# Editing a minibinder against a putative gamma-glutamylcyclotransferase

A glutamate in a loop of consecutive acidic residues marks the binding site on this putative gamma-glutamylcyclotransferase from Ectocarpus. Nearby lie exposed leucines and another cluster of glutamates.

Target sequence, possibly one domain of the protein: MEDAAPVGAAAASAASPSAADGHGEDTPLFVYGTLMNEKVLFALLKRVPSTRKANLSGYHRFRIKDHVFPAIRPREGGGVEGLLMTGLDAREKLIFDLFEDEDYHKVDVQVKVEACEDATQTATCYVWNASAEDQLYETWEPTRHFTEDGPVPDYVAMVERFSKEIQEEGLLENTSTAVDVAA

Starting minibinder, 69 residues: MVTRKQLRSLKERIGNPRRFLYILKVLAQRGLINFEDPETREFFIRMVREAAEEAGASPEYAERILRLA

The two are predicted to dock like this:
């Protein structure tokens, strides 16, 4: 029986191994799925990071078979409304890494922040792997597929449990040798 | 650095072997497991193999994670 693996909740925007490419702690994330929900963010991080509305061109946001969270892939003429998330520290980026799924990879994208649409801003974004695209279908819309009277409460509870499980007994507090072994 | 005791406790709390295997991969990739300690390295190798077997993961997938050690 599936034991509530928090798969792909972070699918929308969790950090990946490519974060070791030297984007620094100030590199913002573009989120477009369940991580736009403040209850999910609070369950995961115990705070709500600063966000601003932003748009990503050239991608489409899909539903994923058997999951409540979405994915994006390139599509000419497509667009995705999301949030630019800033101010994540190293521990929070690690929490996102631990929450993510193998079926995503990180891509640097250019997003247009609302009210500042004269210029784009670079952000890290999770893009679904081509190898798993057969699981994608239709269009994911937060107002239809991630509603408070639908999946949100159970999803938040799952995220809260995940957050407690990975942080219990100081698992993430002693990172003195988090020196770049993977880089 | 994550200790062997913390890893054993985490395995019990997570429960799901596929999820635990992924977490081991991330911890190793982020440099949080002290592979220069032979006892820790051997413990990690055993936990990856056990979790992969329990999860039904391919031997090739498990081997890719073990190369991080």
């Amino acid at each position: 029986m599936e034991d509530a693996a928090p798969v792909g909740a972070a699918a929308a925007s969790a950090a990946s191994p490519s974060a070791a490419d030297g984007h620094g702690e100030d590199t913002p994330l573009f989120v477009y799925g369940t991580l736009m929900n403040e209850k999910v963010l609070f369950a995961l991080l115990k705070r709500v990071p600063s966000t601003r509305k932003a748009n990503l061109s050239g991608y489409h946001r899909f539903r994923i078979k058997d999951h409540v969270f979405p994915a994006i892939r390139p599509r000419e003429g497509g667009g995705v409304e999301g949030l630019l998330m800033t101010g994540l520290d190293a521990r929070e980026k690690l929490i996102f890494d631990l929450f993510e799924d193998e079926d995503y990879h990180k891509v640097d994208v250019q997003v247009k922040v609302e009210a500042c649409e004269d210029a784009t801003q670079t952000a890290t974004c999770y893009v679904w792997n081509a190898s798993a695209e057969d699981q994608l279908y239709e269009t994911w819309e937060p107002t239809r597929h991630f509603t408070e009277d639908g999946p949100v409460p159970d999803y938040v509870a799952m995220v809260e449990r995940f957050s407690k499980e990975i942080q219990e007994e100081g698992l993430l507090e002693n990172t003195s040798t988090a020196v770049d072994v993977a880089a | 650095m994550v200790t062997r005791k913390q890893l054993r406790s985490l395995k019990e709390r997570i429960g799901n072997p596929r999820r635990f295997l992924y977490i081991l991969k991330v911890l190793a990739q982020r440099g949080l497991i002290n592979f220069e300690d032979p006892e820790t390295r051997e413990f990690f190798i055993r936990m990856v193999r056990e979790a992969a077997e329990e999860a039904g993961a391919s031997p090739e997938y498990a081997e890719r994670i073990l190369r991080l050690a």

Structures and outcomes alike come from computer prediction, and none is measured in an assay.

The binder's first helix lies against target Glu165, Glu168, Glu169 and Leu171. Its second crosses target Leu94, Asp97 and Leu98 and meets the acidic loop, which runs from Glu100 to Asp103. Its fourth reaches that loop's Glu102. Each trial edits the best binder so far, the incumbent, and is compared with it.

## Trial 1: Lys25 to Arg and Val26 to Leu

With Lys25 to Arg and Val26 to Leu in place, the binder is predicted to bind far worse. In the incumbent's second helix, Lys25 forms a salt bridge with target Glu102, and Val26 rests against target Asp97 and Leu98. The variant has no reliable pose. Arginine keeps the charge, so crowding by the larger leucine is a possible cause, but the edits are not tested separately.

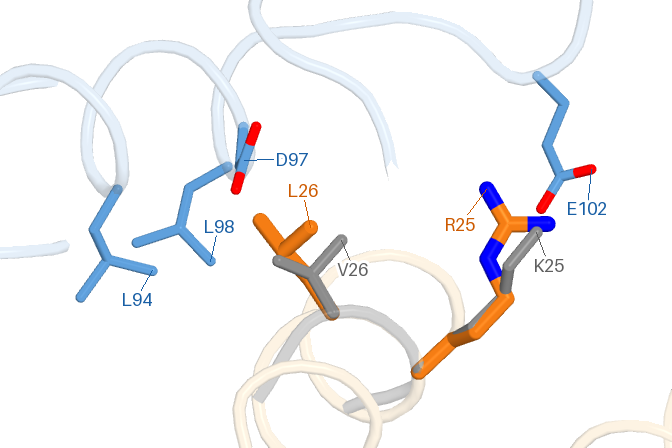
Lys25 to Arg and Val26 to Leu, laid onto the earlier pose near target Asp97, Leu98 and Glu102, with old side chains gray, new ones orange and target residues blue. These views use one predicted model apiece and draw its polar contacts as dashes; only those that persist from model to model count as bonds in the text.

## Trial 2: Tyr22 to Trp and Ile23 to Leu

The predicted affinity conferred by Tyr22 to Trp and Ile23 to Leu trails the incumbent's by far. Tyr22, in the second helix, hydrogen-bonds to the backbone of target Asp97 and lies against Glu100 and Glu102. Ile23 touches target Leu98. No dependable complex emerges, and either the bulkier ring or the altered branching could spoil the fit.

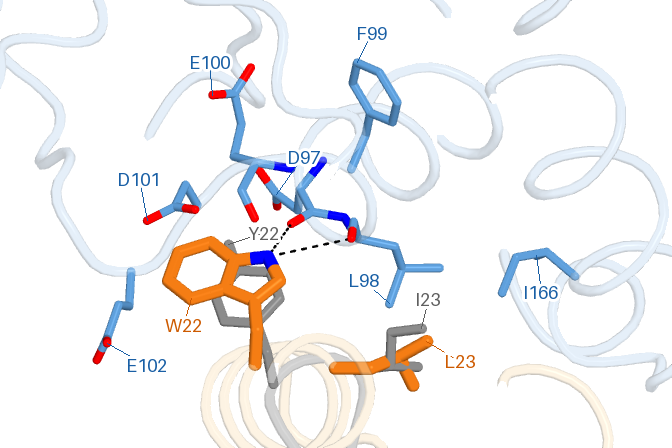
Tyr22 to Trp and Ile23 to Leu near target Asp97, Leu98, Glu100 and Glu102.

## Trial 3: Tyr22 to Ser

With Tyr22 to Ser, the modelled binder grips the target far less well. Serine loses the hydrogen bond to target Asp97 and only grazes Glu100 and Glu102. The binder shifts, gaining a salt bridge from its Arg18 to target Glu102 but losing backbone hydrogen bonds to target Glu165 and Asn174. A hydroxyl on so short a side chain apparently cannot span the gap.

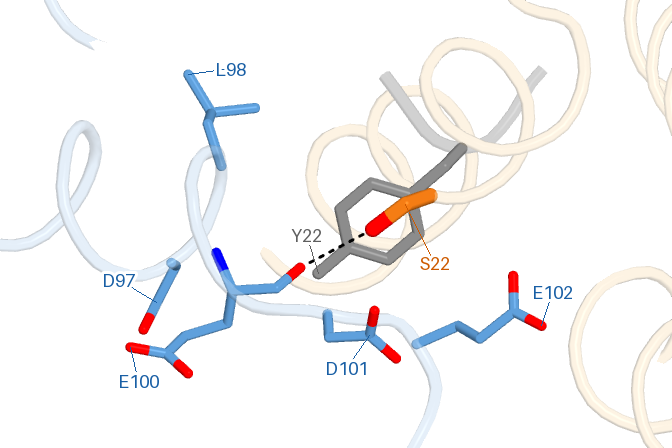
Tyr22 to Ser near target Asp97, Glu100 and Glu102.

## Trial 4: Arg19 to Leu

In the Arg19 to Leu variant, the computed association is far weaker than in the incumbent. Arg19, in the second helix, touches target Pro6 and donates hydrogen bonds to the backbone of Leu98 and Glu100. Leucine has no side-chain donor and no charge, which probably explains why the variant finds no trustworthy pose.

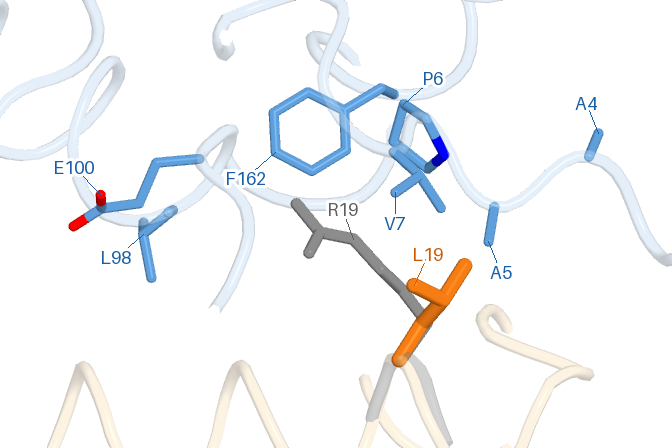
Arg19 to Leu, laid onto the earlier pose near target Pro6, Leu98 and Glu100.

## Trial 5: Tyr22 to Arg and Tyr61 to Leu

Against the incumbent, Tyr22 to Arg with Tyr61 to Leu is predicted to be weaker. Arg22 hydrogen-bonds to the backbone of target Asp97 and Glu100 and pairs with Glu102. In the fourth helix, Leu61 still touches target Glu102 but lacks tyrosine's hydrogen bond to it. Binder Arg13 and Arg19 also lose backbone hydrogen bonds, to target Glu165 and Leu98 respectively. These losses may outweigh the new salt bridge.

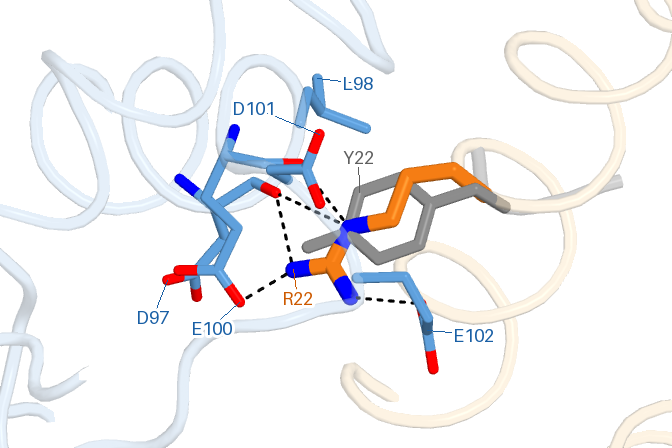
Tyr22 to Arg near target Asp97, Glu100 and Glu102.

## Trial 6: Arg19 to Lys

Arg19 to Lys modifies the binder, and its predicted affinity rises. Lysine keeps the hydrogen bonds to the backbone of target Leu98 and Glu100, adds one to that of Phe99, and rests against Phe162 instead of Pro6. As the pose adjusts, binder Arg18 gains a salt bridge with target Asp103. A compact ammonium group seems to fit among these carbonyls better than arginine's broad guanidinium. The variant becomes the incumbent.

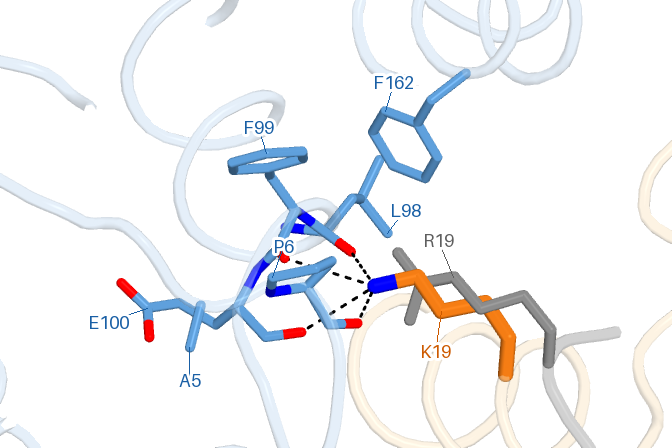
Arg19 to Lys near target Leu98, Phe99, Glu100 and Phe162.

## Trial 7: Arg13 to Asn and Tyr22 to Arg

With Arg13 to Asn and Tyr22 to Arg in place, the binder is expected to bind far worse. Arg13, in the first helix, bonds to the backbone of target Glu165, touches Glu168 and forms a salt bridge with Glu169. Asparagine retains only a hydrogen bond to Glu169. Arg22 bonds to the backbone of target Glu100 but loses tyrosine's bond to Asp97. The pose shifts and binder Lys19 releases the target Leu98 backbone. Both helices lose anchors, so neither edit can be singled out.

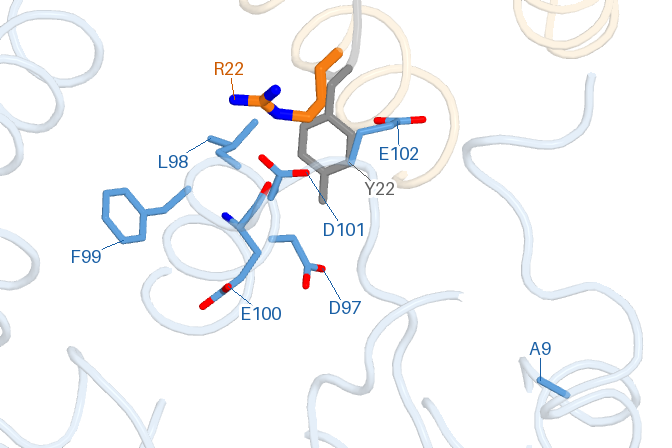
Tyr22 to Arg near target Asp97, Glu100 and Glu102.

## Trial 8: Gln6 to Phe

The computed affinity conferred by Gln6 to Phe trails the incumbent's. Gln6, in the first helix, lies against target Leu171 and hydrogen-bonds to the backbone of Glu169. Phenylalanine preserves only the leucine contact, and in the shifted pose binder Val2 leaves target Leu171. A hydrophobic ring seems a poor exchange for the amide.

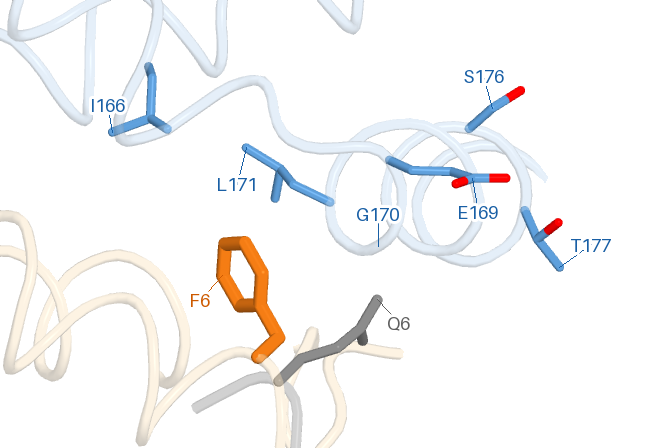
Gln6 to Phe near target Glu169 and Leu171.

## Trial 9: Gln6 to Ile

With Gln6 to Ile, the binder is predicted to grip the target far less well. Isoleucine also touches target Leu171 without bonding to Glu169. The binder moves: its Leu27 reaches target Leu171, but its Ser9 and Arg13 lose hydrogen bonds to target Glu169 and Glu165, respectively. Together, the two substitutions suggest that glutamine's hydrogen bond helps position the first helix.

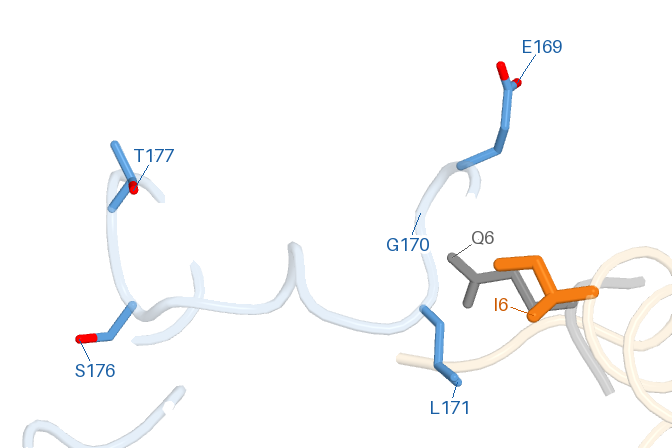
Gln6 to Ile near target Glu169 and Leu171.

## Trial 10: Tyr22 to Leu and Leu32 to Gln

In the variant with Tyr22 to Leu and Leu32 to Gln, modelled binding is far weaker, and no convincing pose appears. Leucine cannot supply Tyr22's hydrogen bond to target Asp97. Leu32, in the loop after the second helix, rests on target Leu94, where glutamine is a less natural partner. Either mismatch could be responsible.

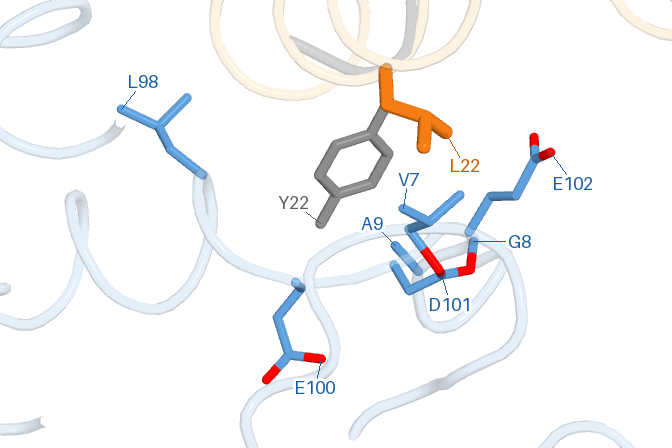
Tyr22 to Leu, laid onto the earlier pose near target Leu98, Glu100 and Glu102.

## Trial 11: Arg18 to Glu

Compared with the incumbent, Arg18 to Glu is predicted to be roughly equivalent. Arg18, in the second helix, forms salt bridges with target Asp101, Glu102 and Asp103. Glutamate makes no lasting contact, and the pose shifts. The contacts do not explain this tolerance, though exposed salt bridges often contribute little because water competes for both partners. The incumbent keeps Arg18.

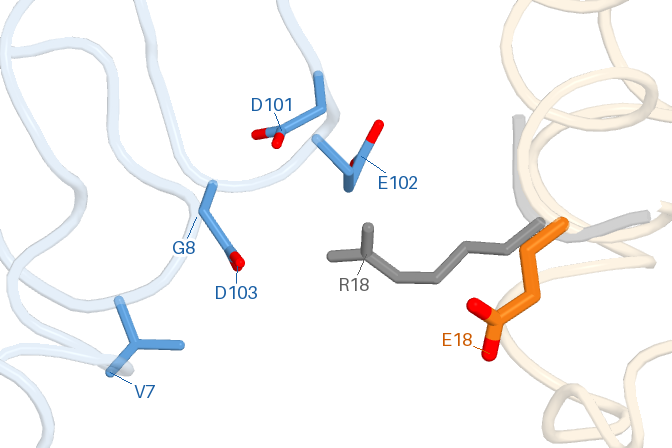
Arg18 to Glu near target Asp101, Glu102 and Asp103.

## Trial 12: Met1 to Ser and Arg30 to Tyr

Met1 to Ser and Arg30 to Tyr alter the binder, and its predicted affinity rises. The terminal methionine only brushes target Thr177 and Ala178, and serine has no stable contact. In the second helix, Arg30 bonds to the backbone of target Lys93, touches Leu94 and pairs with Asp97. Tyrosine instead hydrogen-bonds to Asp97 and lies against it, Leu94 and Ala15. A ring with a polar tip plausibly suits this mixed surface, although its effect is not isolated. Both edits are carried forward.

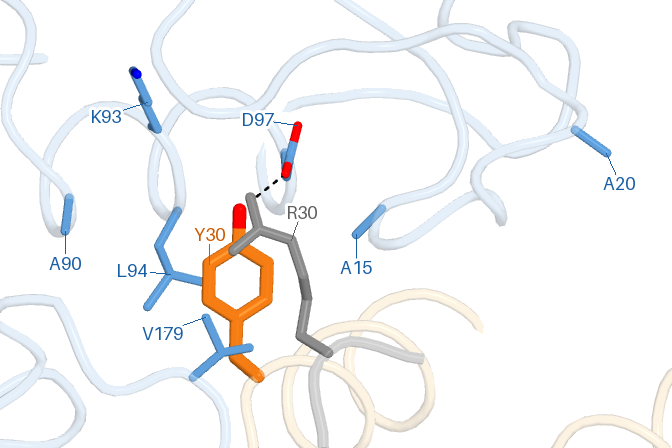
Arg30 to Tyr near target Ala15, Lys93, Leu94 and Asp97.

## Trial 13: Gln6 to Ile and Tyr30 to Phe

With Gln6 to Ile and Tyr30 to Phe in place, the binder is expected to bind far worse, and its placement is uncertain. The edits remove the groups that hydrogen-bond to target Glu169 and Asp97, respectively. Because Ile6 alone already carries a large predicted cost, this trial cannot establish the value of Tyr30's hydroxyl.

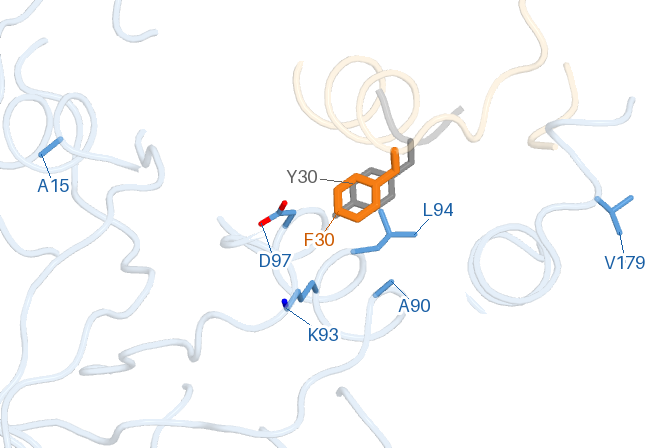
Tyr30 to Phe near target Ala15, Leu94 and Asp97.

## Trial 14: Tyr22 to His and Tyr61 to Arg

The modelled affinity conferred by Tyr22 to His and Tyr61 to Arg exceeds the incumbent's. In a shifted pose, histidine hydrogen-bonds to the backbone of target Asp97 and Glu100 and still touches Glu102, though no longer Leu98 or Asp101. Arg61 replaces tyrosine's hydrogen bond to target Glu102 with a salt bridge. A smaller polar ring and an added positive charge may both suit the acidic loop, but their shares are unknown. This variant becomes the incumbent.

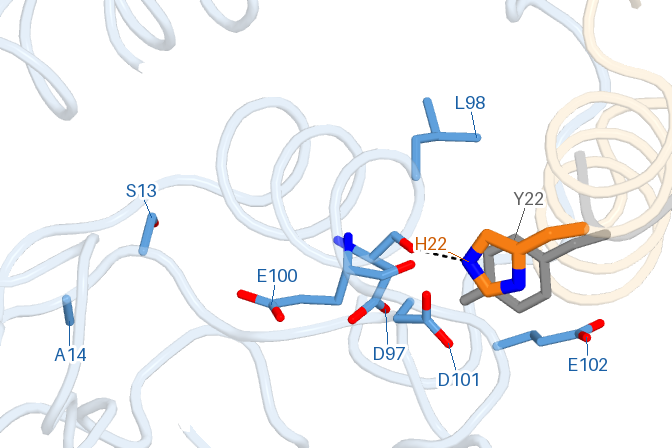
Tyr22 to His near target Asp97, Glu100 and Glu102.

## Trial 15: Ser9 to Ala and Ile14 to Met

With Ser9 to Ala and Ile14 to Met, the binder's predicted grip is about the same. In the first helix, alanine gives up serine's hydrogen bond to target Glu169, while methionine touches target Phe162 in place of Glu165. Binder His22 also gains contact with target Leu98. The changes may be minor or may cancel, and the incumbent stays.

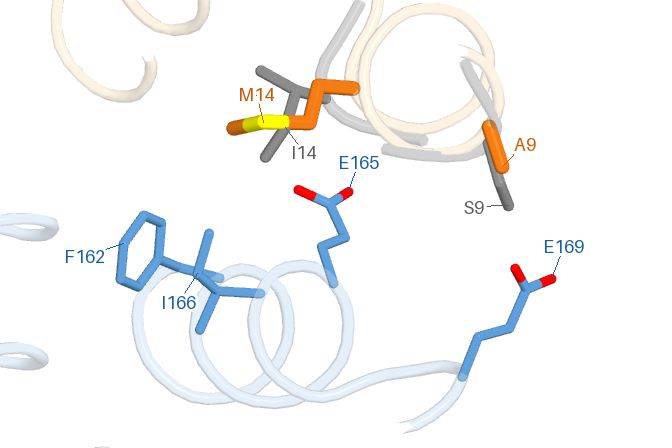
Ser9 to Ala and Ile14 to Met near target Phe162, Glu165 and Glu169.

## The final design

The best design comes from trial 14 and carries Met1 to Ser, Arg19 to Lys, Tyr22 to His, Arg30 to Tyr and Tyr61 to Arg. It is predicted to bind far better than the start, with a confidently modelled interface.

Final sequence: SVTRKQLRSLKERIGNPRKFLHILKVLAQYGLINFEDPETREFFIRMVREAAEEAGASPERAERILRLA

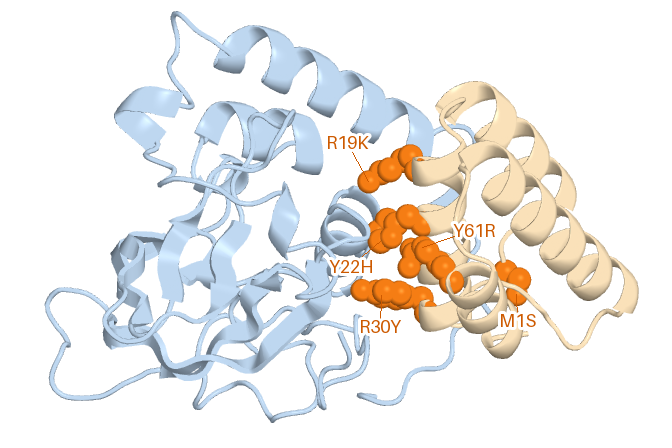
The whole final complex, with the target pale blue, the binder pale orange and side chains that differ from the start as orange spheres.

## What this target wants

The predictions favor hydrogen-bond donors that reach the target's backbone. The clearest cases are binder Lys19, facing target Leu98, Phe99 and Glu100, and binder Gln6, facing target Glu169. Hydrophobic replacements fare poorly at both. Binder position 22 appears to need a polar ring, tyrosine or histidine, that reaches target Asp97. Serine is unfavorable there, as is every tested pair containing tryptophan, leucine or arginine at that position.

On evidence from paired edits, the models also favor binder Arg13 by target Glu169, Arg61 by target Glu102, and Tyr30 over target Leu94 and Asp97. Binder Ile23, Val26 and Leu32 cover target Leu98 and Leu94 and are best left alone, since every variant changing one of them has far weaker predicted binding.

Binder position 18 tolerates charge reversal, and positions 9 and 14 tolerate a joint change. Above all, the predictions argue against trading a backbone hydrogen bond for hydrophobic contact alone at positions 6 and 19.